# Mutating a minibinder against RNA polymerase subunit sigma-24

The target was RNA polymerase subunit sigma-24 from Alphaproteobacteria.

Target sequence: MAHNERTDAELAVAAAGGEERAFTELMRRYKEPLYRYIHRSMRGDEDAYDVLQDAFTAAWRSIDRYDPSRKFSTWIYHIALNKVRDHGRKRAVRSFFFQAAPLDVPDRPDIADHGADIPGGFEIHDELRRVSAMIDELPEKLRVAFTLQVLQDLPQIEVADILGVSVKTVETRVYRARKILQAQVESADQ

Starting binder: MPSERTIARFIVEDAIHVYINAVRPVPEIYYEALAVLKGLPDYKEIKEKVEKLKEKVKKEEER

Modelled complex:
């Protein structure tokens, strides 16, 4: 039986038992969605890929702690969330101890740097920059809930579990994010 | 490291979701761009899914 046909939970149990190929398949399944989440959560920080690798390393080292009665997606996204938070703390500590002239904060990746593959010419690139900024400027808690539920299409109950909040809190955060985005889109139309 | 094409696809998909969640018309060029980035012959299925999602958001806000 090819391991592509096994569920995430079955692969995780096999990986905990020492089957490295099972974990390799889990990485193949989660590489893109986790990178996308991490990259958006870090507002396009160039370190996003390193954080993804740290998350997979942590997941592999703790795979025997995974509870197969719970969804693997919830478990691995929780690890990714922790790695994003750890990165933010490391940057805060470094900035505090290594103060310099006005902070050289990480820039978002320029859409132009990735725009070579985006069809539609110059006009669409400006629009995409403006829309990306709308998402990035959401308050952090709203942005994370919106990213997980809307951009990543995770069910609300899973998002609540990942974030350690109630389903109602997730609903409220997504609702508030929508209202902010509505106002920003309406303003841009003027 | 994800390819530039993959990152471009994320950017366009995220932009479409902003319009969906604002319940506003998605610029046609975003559909065209996404179809190309996904290797699809046209954007008909993408647009149908987007319109269904916009209706879902609209109903959720009416409650």

All structures and binding effects described here were computed, not measured.

## Mutant 1

Against the starting binder, the first working design, A8->R, A33->W, V57->N and E60->V together likely lost heavily on binding. Binder A8 and A33 had rested against target I118 and P119, while V57 and E60 had engaged target R178. The mutant could not be placed reliably and was discarded. Crowding at the alanine sites or loss of the E60 salt bridge may have contributed.

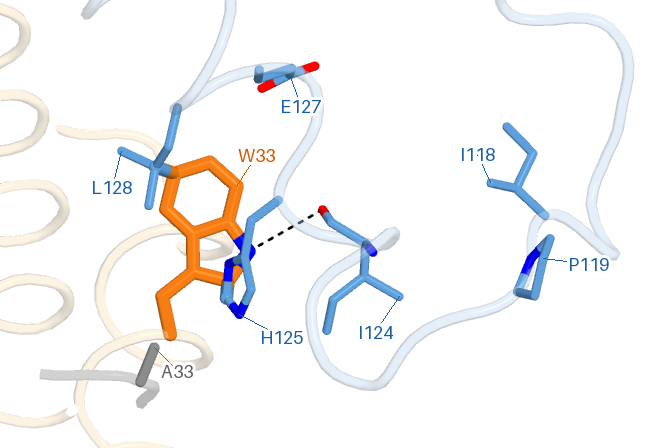
A33->W near target I118, P119 and I124, with the old side chain gray, the new one orange and target residues blue. Dashes in these pictures mark polar contacts in a single prediction; the text goes by what most predictions agree on, which may be fewer bonds.

## Mutant 2

Taken alone, D14->S was predicted to bind far less tightly than the working design, and was dropped. The aspartate had formed salt bridges with target R36 and R40 and lain against L151. Serine only grazed that region, suggesting that a short, neutral side chain could not replace a carboxylate facing arginines.

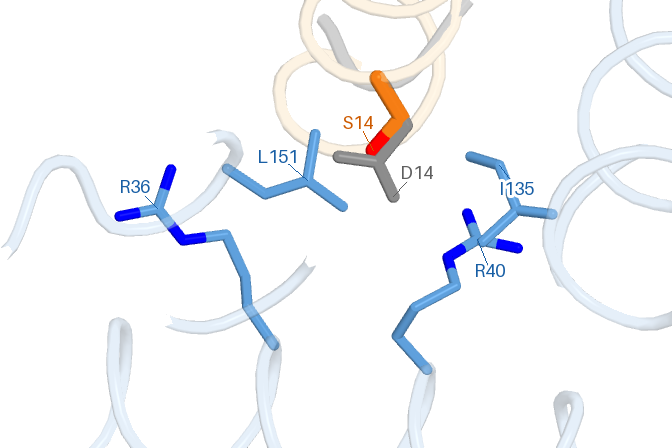
D14->S with target R36, R40, I135 and L151.

## Mutant 3

E13->D, D14->N, A15->G and H17->N seemed, in the model, to diminish affinity sharply. These first-helix residues had met target R36, R40, V131, V150 and L151. The mutant had no dependable binding geometry and was set aside. Neutralizing D14 and introducing a helix-weakening glycine were plausible, but unseparated, causes.

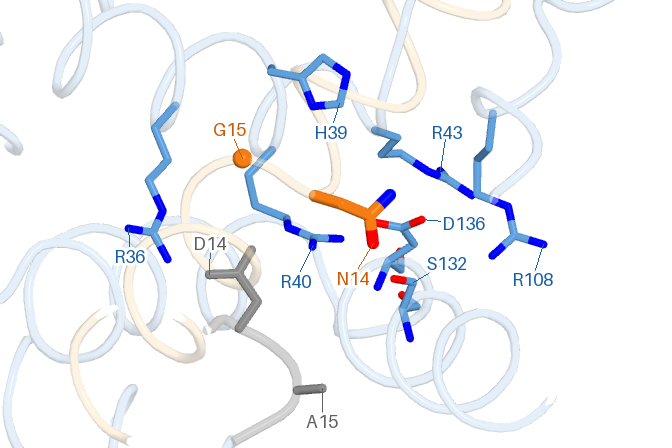
D14->N and A15->G, laid onto the earlier design's pose, near target R36, H39 and R40.

## Mutant 4

Against the target, V12->T made for a much worse predicted binder and was not kept. Valine had touched target L128, whereas the threonine mutant could not be positioned with confidence. Threonine has nearly the same shape, so its hydroxyl may have been unwelcome in nonpolar surroundings, though the contacts hardly explained so large an effect.

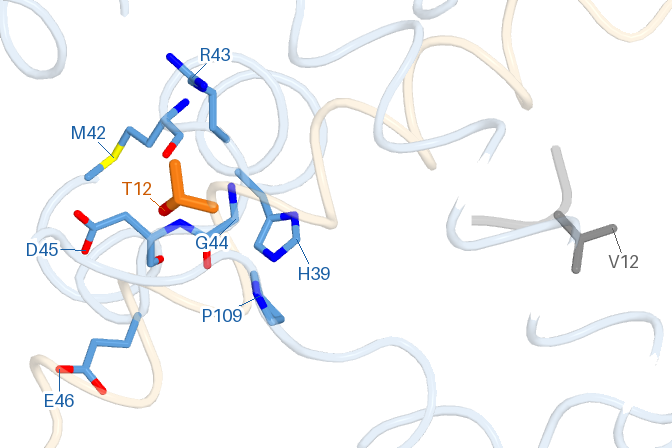
V12->T, laid onto the earlier design's pose, near target H39, M42 and R43.

## Mutant 5

When V12->A, A15->M, E60->D and E61->L were compared with the working design, the predicted binding advantage stayed with the working design. Binder A12 no longer reached target L128, while M15 still met V131 and D60 still paired with R178. Binder L61 traded polar bonds to target K179 and Q182 for packing against Y175, R178 and K179. Thinner nonpolar contact at position 12 and around target I111, I118 and I124 may have outweighed that gain.

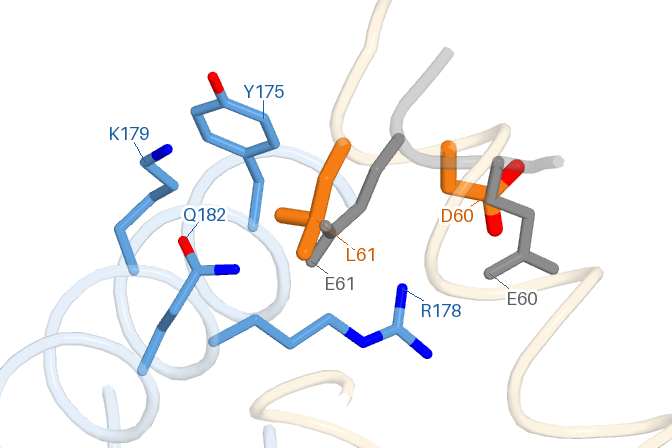
E61->L and E60->D with target Y175, R178, K179 and Q182.

## Mutant 6

Carrying N21->D, the modelled complex appeared far less stable than that of the working design, which was retained. Asparagine had hydrogen-bonded to target R178 and nestled against F146 and V150. Aspartate gained a salt bridge to R178 but left both hydrophobic residues, and binder E61 lost its bridge to target K179. A charge held close to the backbone perhaps suited this partly nonpolar site poorly.

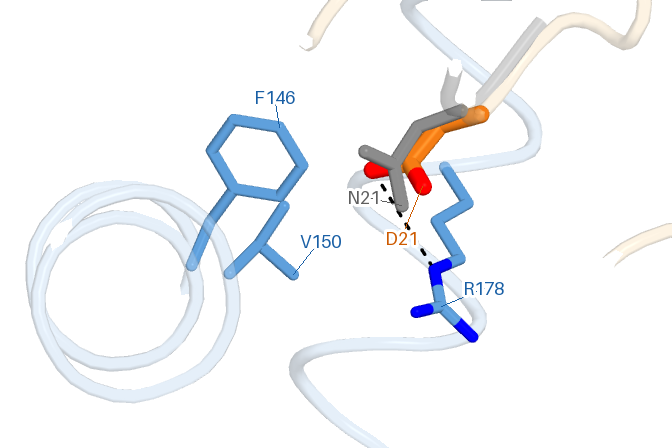
N21->D with target F146, V150 and R178.

## Mutant 7

Against the working design, N21->E likely tied on binding and was not adopted. Glutamate also formed a salt bridge with target R178, yet preserved contact with F146 and V150. Its extra methylene presumably let it serve both the charged and nonpolar parts of the site, although contacts with target I111, I118 and P119 lapsed elsewhere.

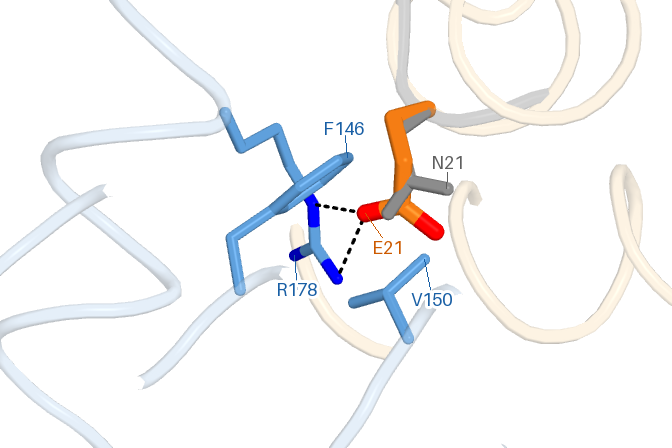
N21->E with target F146, V150 and R178.

## Mutant 8

Taken together, R9->Y, F10->H, Y30->W and L37->M were expected to bind much less tightly than the working design. Binder position 9 lost its salt bridge to target E32, and H10 hydrogen-bonded to E32 and R36 but left Y35. Binder W30 gave up target I124 and the hydrogen bond to E127, while M37 merely brushed I118. The losses were too scattered to blame on one mutation, and none was kept.

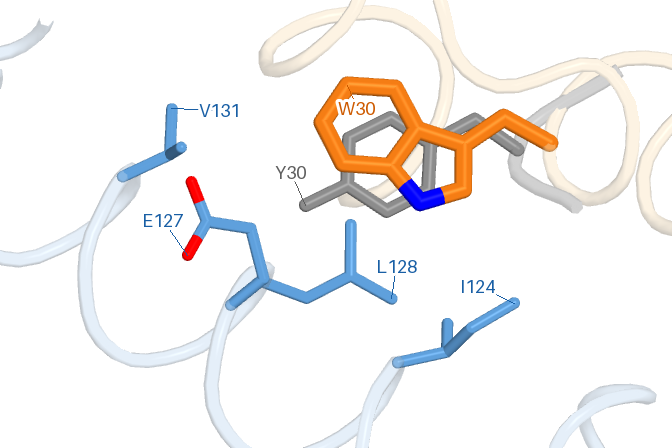
Y30->W with target I124, E127, L128 and V131.

## Mutant 9

V18->Q seemed to diminish predicted affinity greatly and was rejected. Valine had sat against target V131 and I135, and with glutamine no trustworthy complex emerged. Burying a longer, polar amide against these aliphatic side chains would probably cost hydration without supplying hydrogen-bond partners.

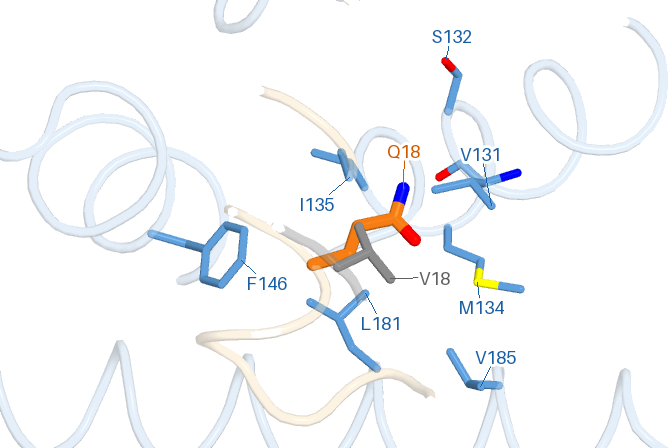
V18->Q, laid onto the earlier design's pose, near target V131, M134, I135 and F146.

## Mutant 10

I7->N, R9->H, N21->Y and Y30->L made for a worse computed binder and went no further. Binder N7 left target H114, and H9 lost the salt bridge to E32. Binder Y21 retained target V150 and R178 but lacked F146 contact and the hydrogen bond to R178. Binder L30 still met target I124 and E127, without tyrosine's hydrogen bond or L128 contact. No individual cost could be isolated.

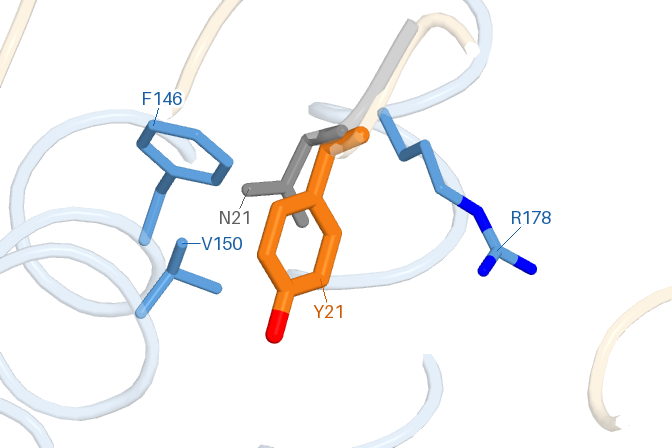
N21->Y with target F146, V150 and R178.

## Mutant 11

With A8->R, F10->D, D14->E and Y30->V set against the working design, the predicted advantage went overwhelmingly to the working design. No reliable arrangement was found for the mutant. Binder F10 had covered target E32, Y35 and R36, so aspartate would have removed a broad ring and brought negative charge near E32. The other mutations, at sites facing target I118, R36 and I124, may also have mattered.

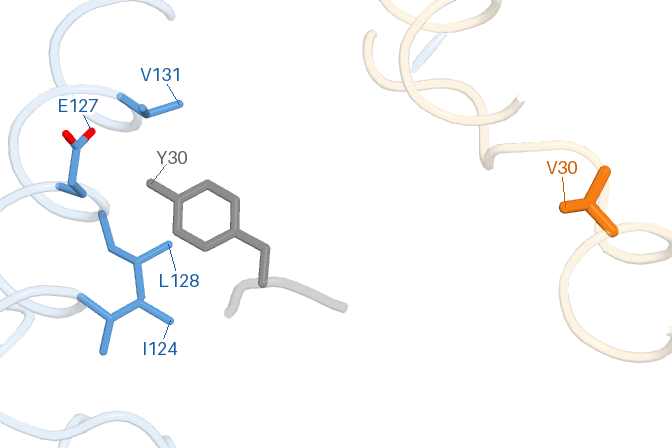
Y30->V, laid onto the earlier design's pose, near target I124, E127, L128 and V131.

## Mutant 12

Carrying H17->K, the modelled complex appeared more stable, and this mutant became the working design. Like histidine, lysine lay against target V150 and L151, but it added a hydrogen bond to the L151 backbone and a salt bridge to D153. Its hydrocarbon stem apparently preserved packing while the amine reached new partners, outweighing the nearby positive charge of target R36.

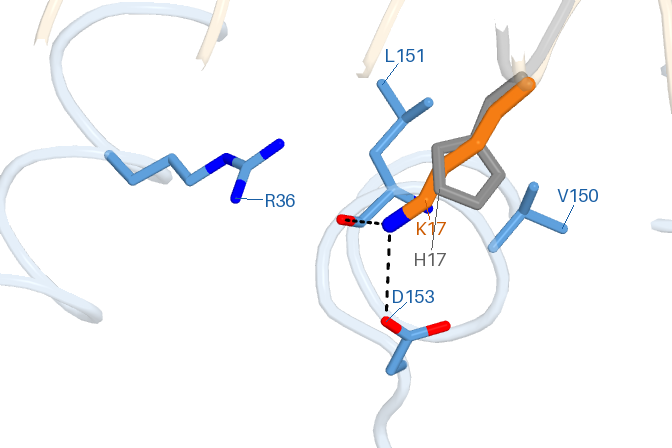
H17->K with target R36, V150, L151 and D153.

## Mutant 13

Against the new working design, N21->A likely tied on binding and was not taken forward. Alanine lost target V150 but still touched F146 and R178, with a backbone hydrogen bond to the latter. The amide therefore seemed dispensable. Contact with F146, shared by glutamate but missing with aspartate, tracked the outcomes better.

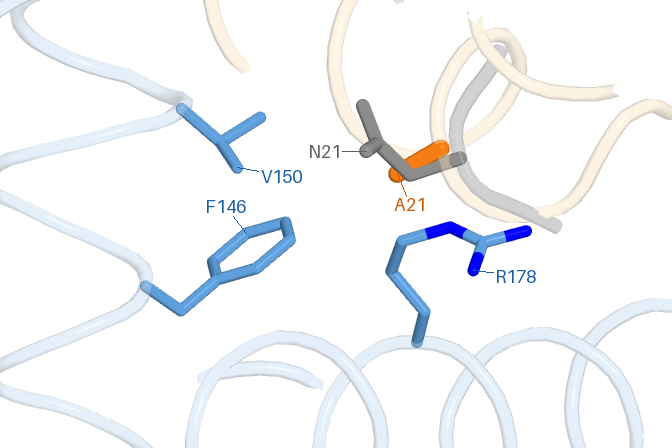
N21->A with target F146, V150 and R178.

## Mutant 14

In combination, P2->F, V12->I, K17->D and V36->S were predicted to bind less tightly than the working design, and were dropped. Binder F2 spread across target K31, E32, Y35 and Y49, I12 added L128, and S36 kept P119. Binder D17, however, forfeited lysine's bonds to target L151 and D153. That charge reversal was the most plausible cause, although it was not tested alone.

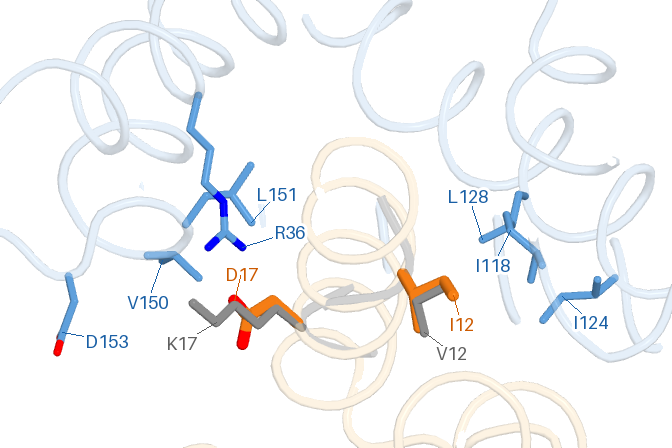
K17->D and V12->I with target I118, L128, V150, L151 and D153.

## Mutant 15

A8->Y, Y19->I, I29->N and V36->M seemed to cut computed affinity severely and were discarded. The original residues had touched target I118, V185, I124 and P119, respectively, but the mutant settled into no credible position. Bulk at binder position 8 or polarity at 29 could have disturbed the fit around the target's I118–P119 loop.

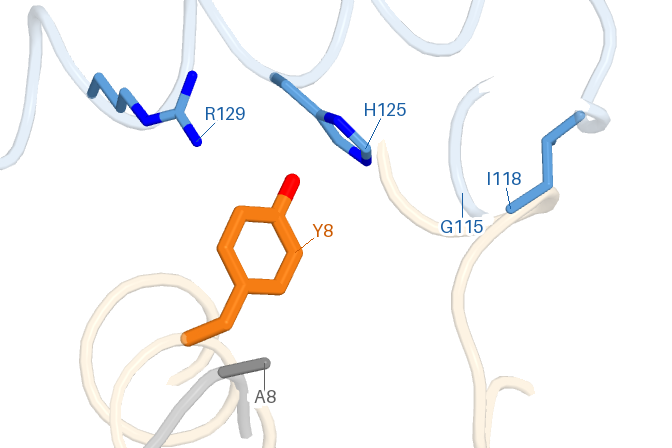
A8->Y with target G115, I118, H125 and R129.

## Mutant 16

Against the target, I11->M made for an essentially unchanged predicted binder, so isoleucine stayed. It had contacted target I111, H114, I118 and L128, of which methionine kept only L128. The tie suggested that a hydrophobic side chain against L128 was sufficient here.

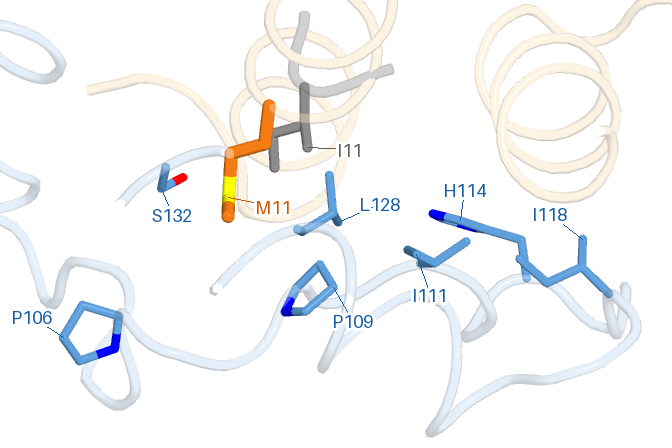
I11->M with target I111, H114, I118 and L128.

## Mutant 17

For I11->H, V18->Y, R24->N and Y30->W versus the working design, the predicted advantage lay strongly with the working design. The mutant could not be located convincingly on the target. Tyrosine may have been too large where binder V18 had fitted against target V131, I135 and L181. Asparagine also removed the charge with which binder R24 had paired with target D189, so the cause remained uncertain.

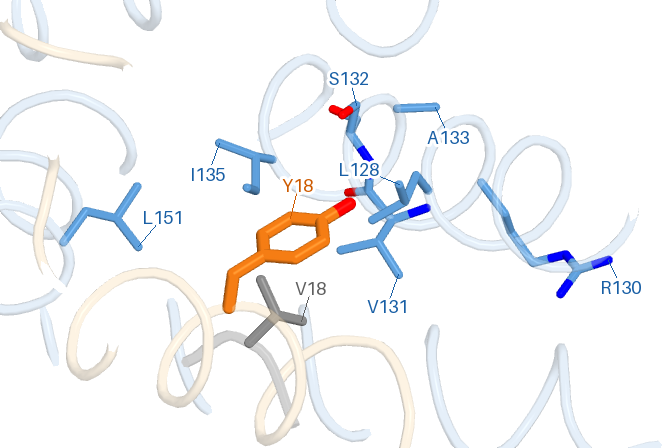
V18->Y, laid onto the earlier design's pose, near target L128, V131, I135 and L151.

## Mutant 18

Carrying F10->W, N21->S, Y30->L and E61->L, the modelled complex appeared more stable, and the mutant became the working design. Binder W10 added target Y35 to its contacts with E32 and R36, while S21 kept F146 and a hydrogen bond to R178. Binder L30 stayed against target I124 and E127, and L61 extended from Y175 and R178 to K179. Nearby, binder Y19 gained hydrogen bonds to target E127 and R130. Both leucines had appeared in losing mutants, and no single mutation could claim the gain.

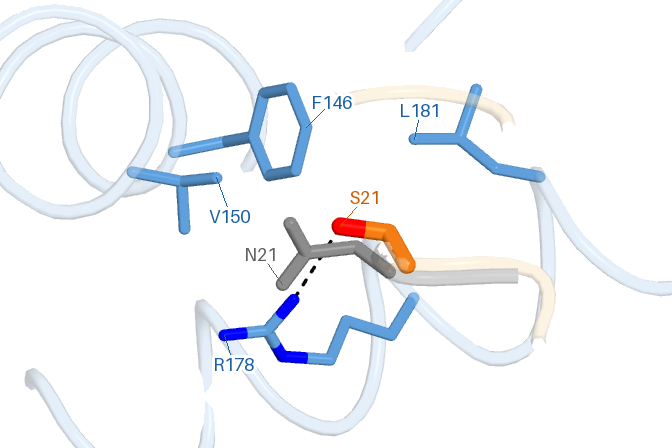
N21->S with target F146, V150, R178 and L181.

## The resulting design

The best design carried F10->W, H17->K, N21->S, Y30->L and E61->L, and was predicted to bind far better than the starting binder.

Final binder: MPSERTIARWIVEDAIKVYISAVRPVPEILYEALAVLKGLPDYKEIKEKVEKLKEKVKKELER

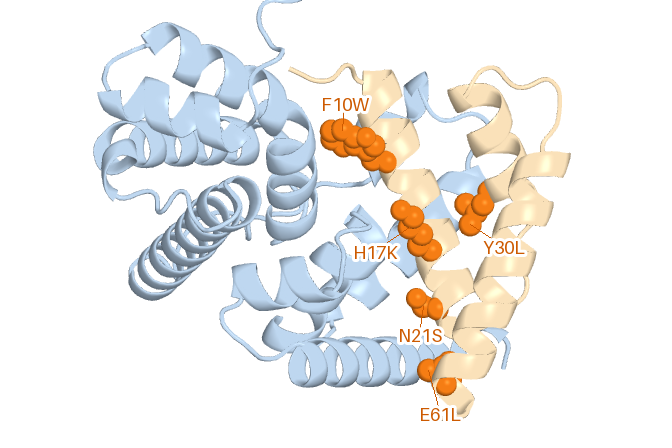
The whole final complex, with the target pale blue, the binder pale orange and side chains that differ from the start as orange spheres.

## What the target wanted from a binder

The predictions favored an interface carried by the binder's first helix. Its nonpolar face used valine at 12 near target L128, isoleucine or methionine at 11, and valine at 18 against target V131 and I135. Alongside it, aspartate at 14 paired with target R36, and lysine at 17 reached across V150 and L151 to D153. Position 21 accepted several side chains, provided, it seemed, that contact with target F146 survived. Tryptophan at 10 and leucines at 30 and 61 were favored only as a group with serine at 21.

The clearest changes to avoid were threonine at 12, glutamine at 18, serine at 14 and aspartate at 21. Less certainly, the predictions also disfavored bulk at 8 and negative charge at 17. A new salt bridge looked most useful when the side chain making it preserved the hydrophobic packing already there.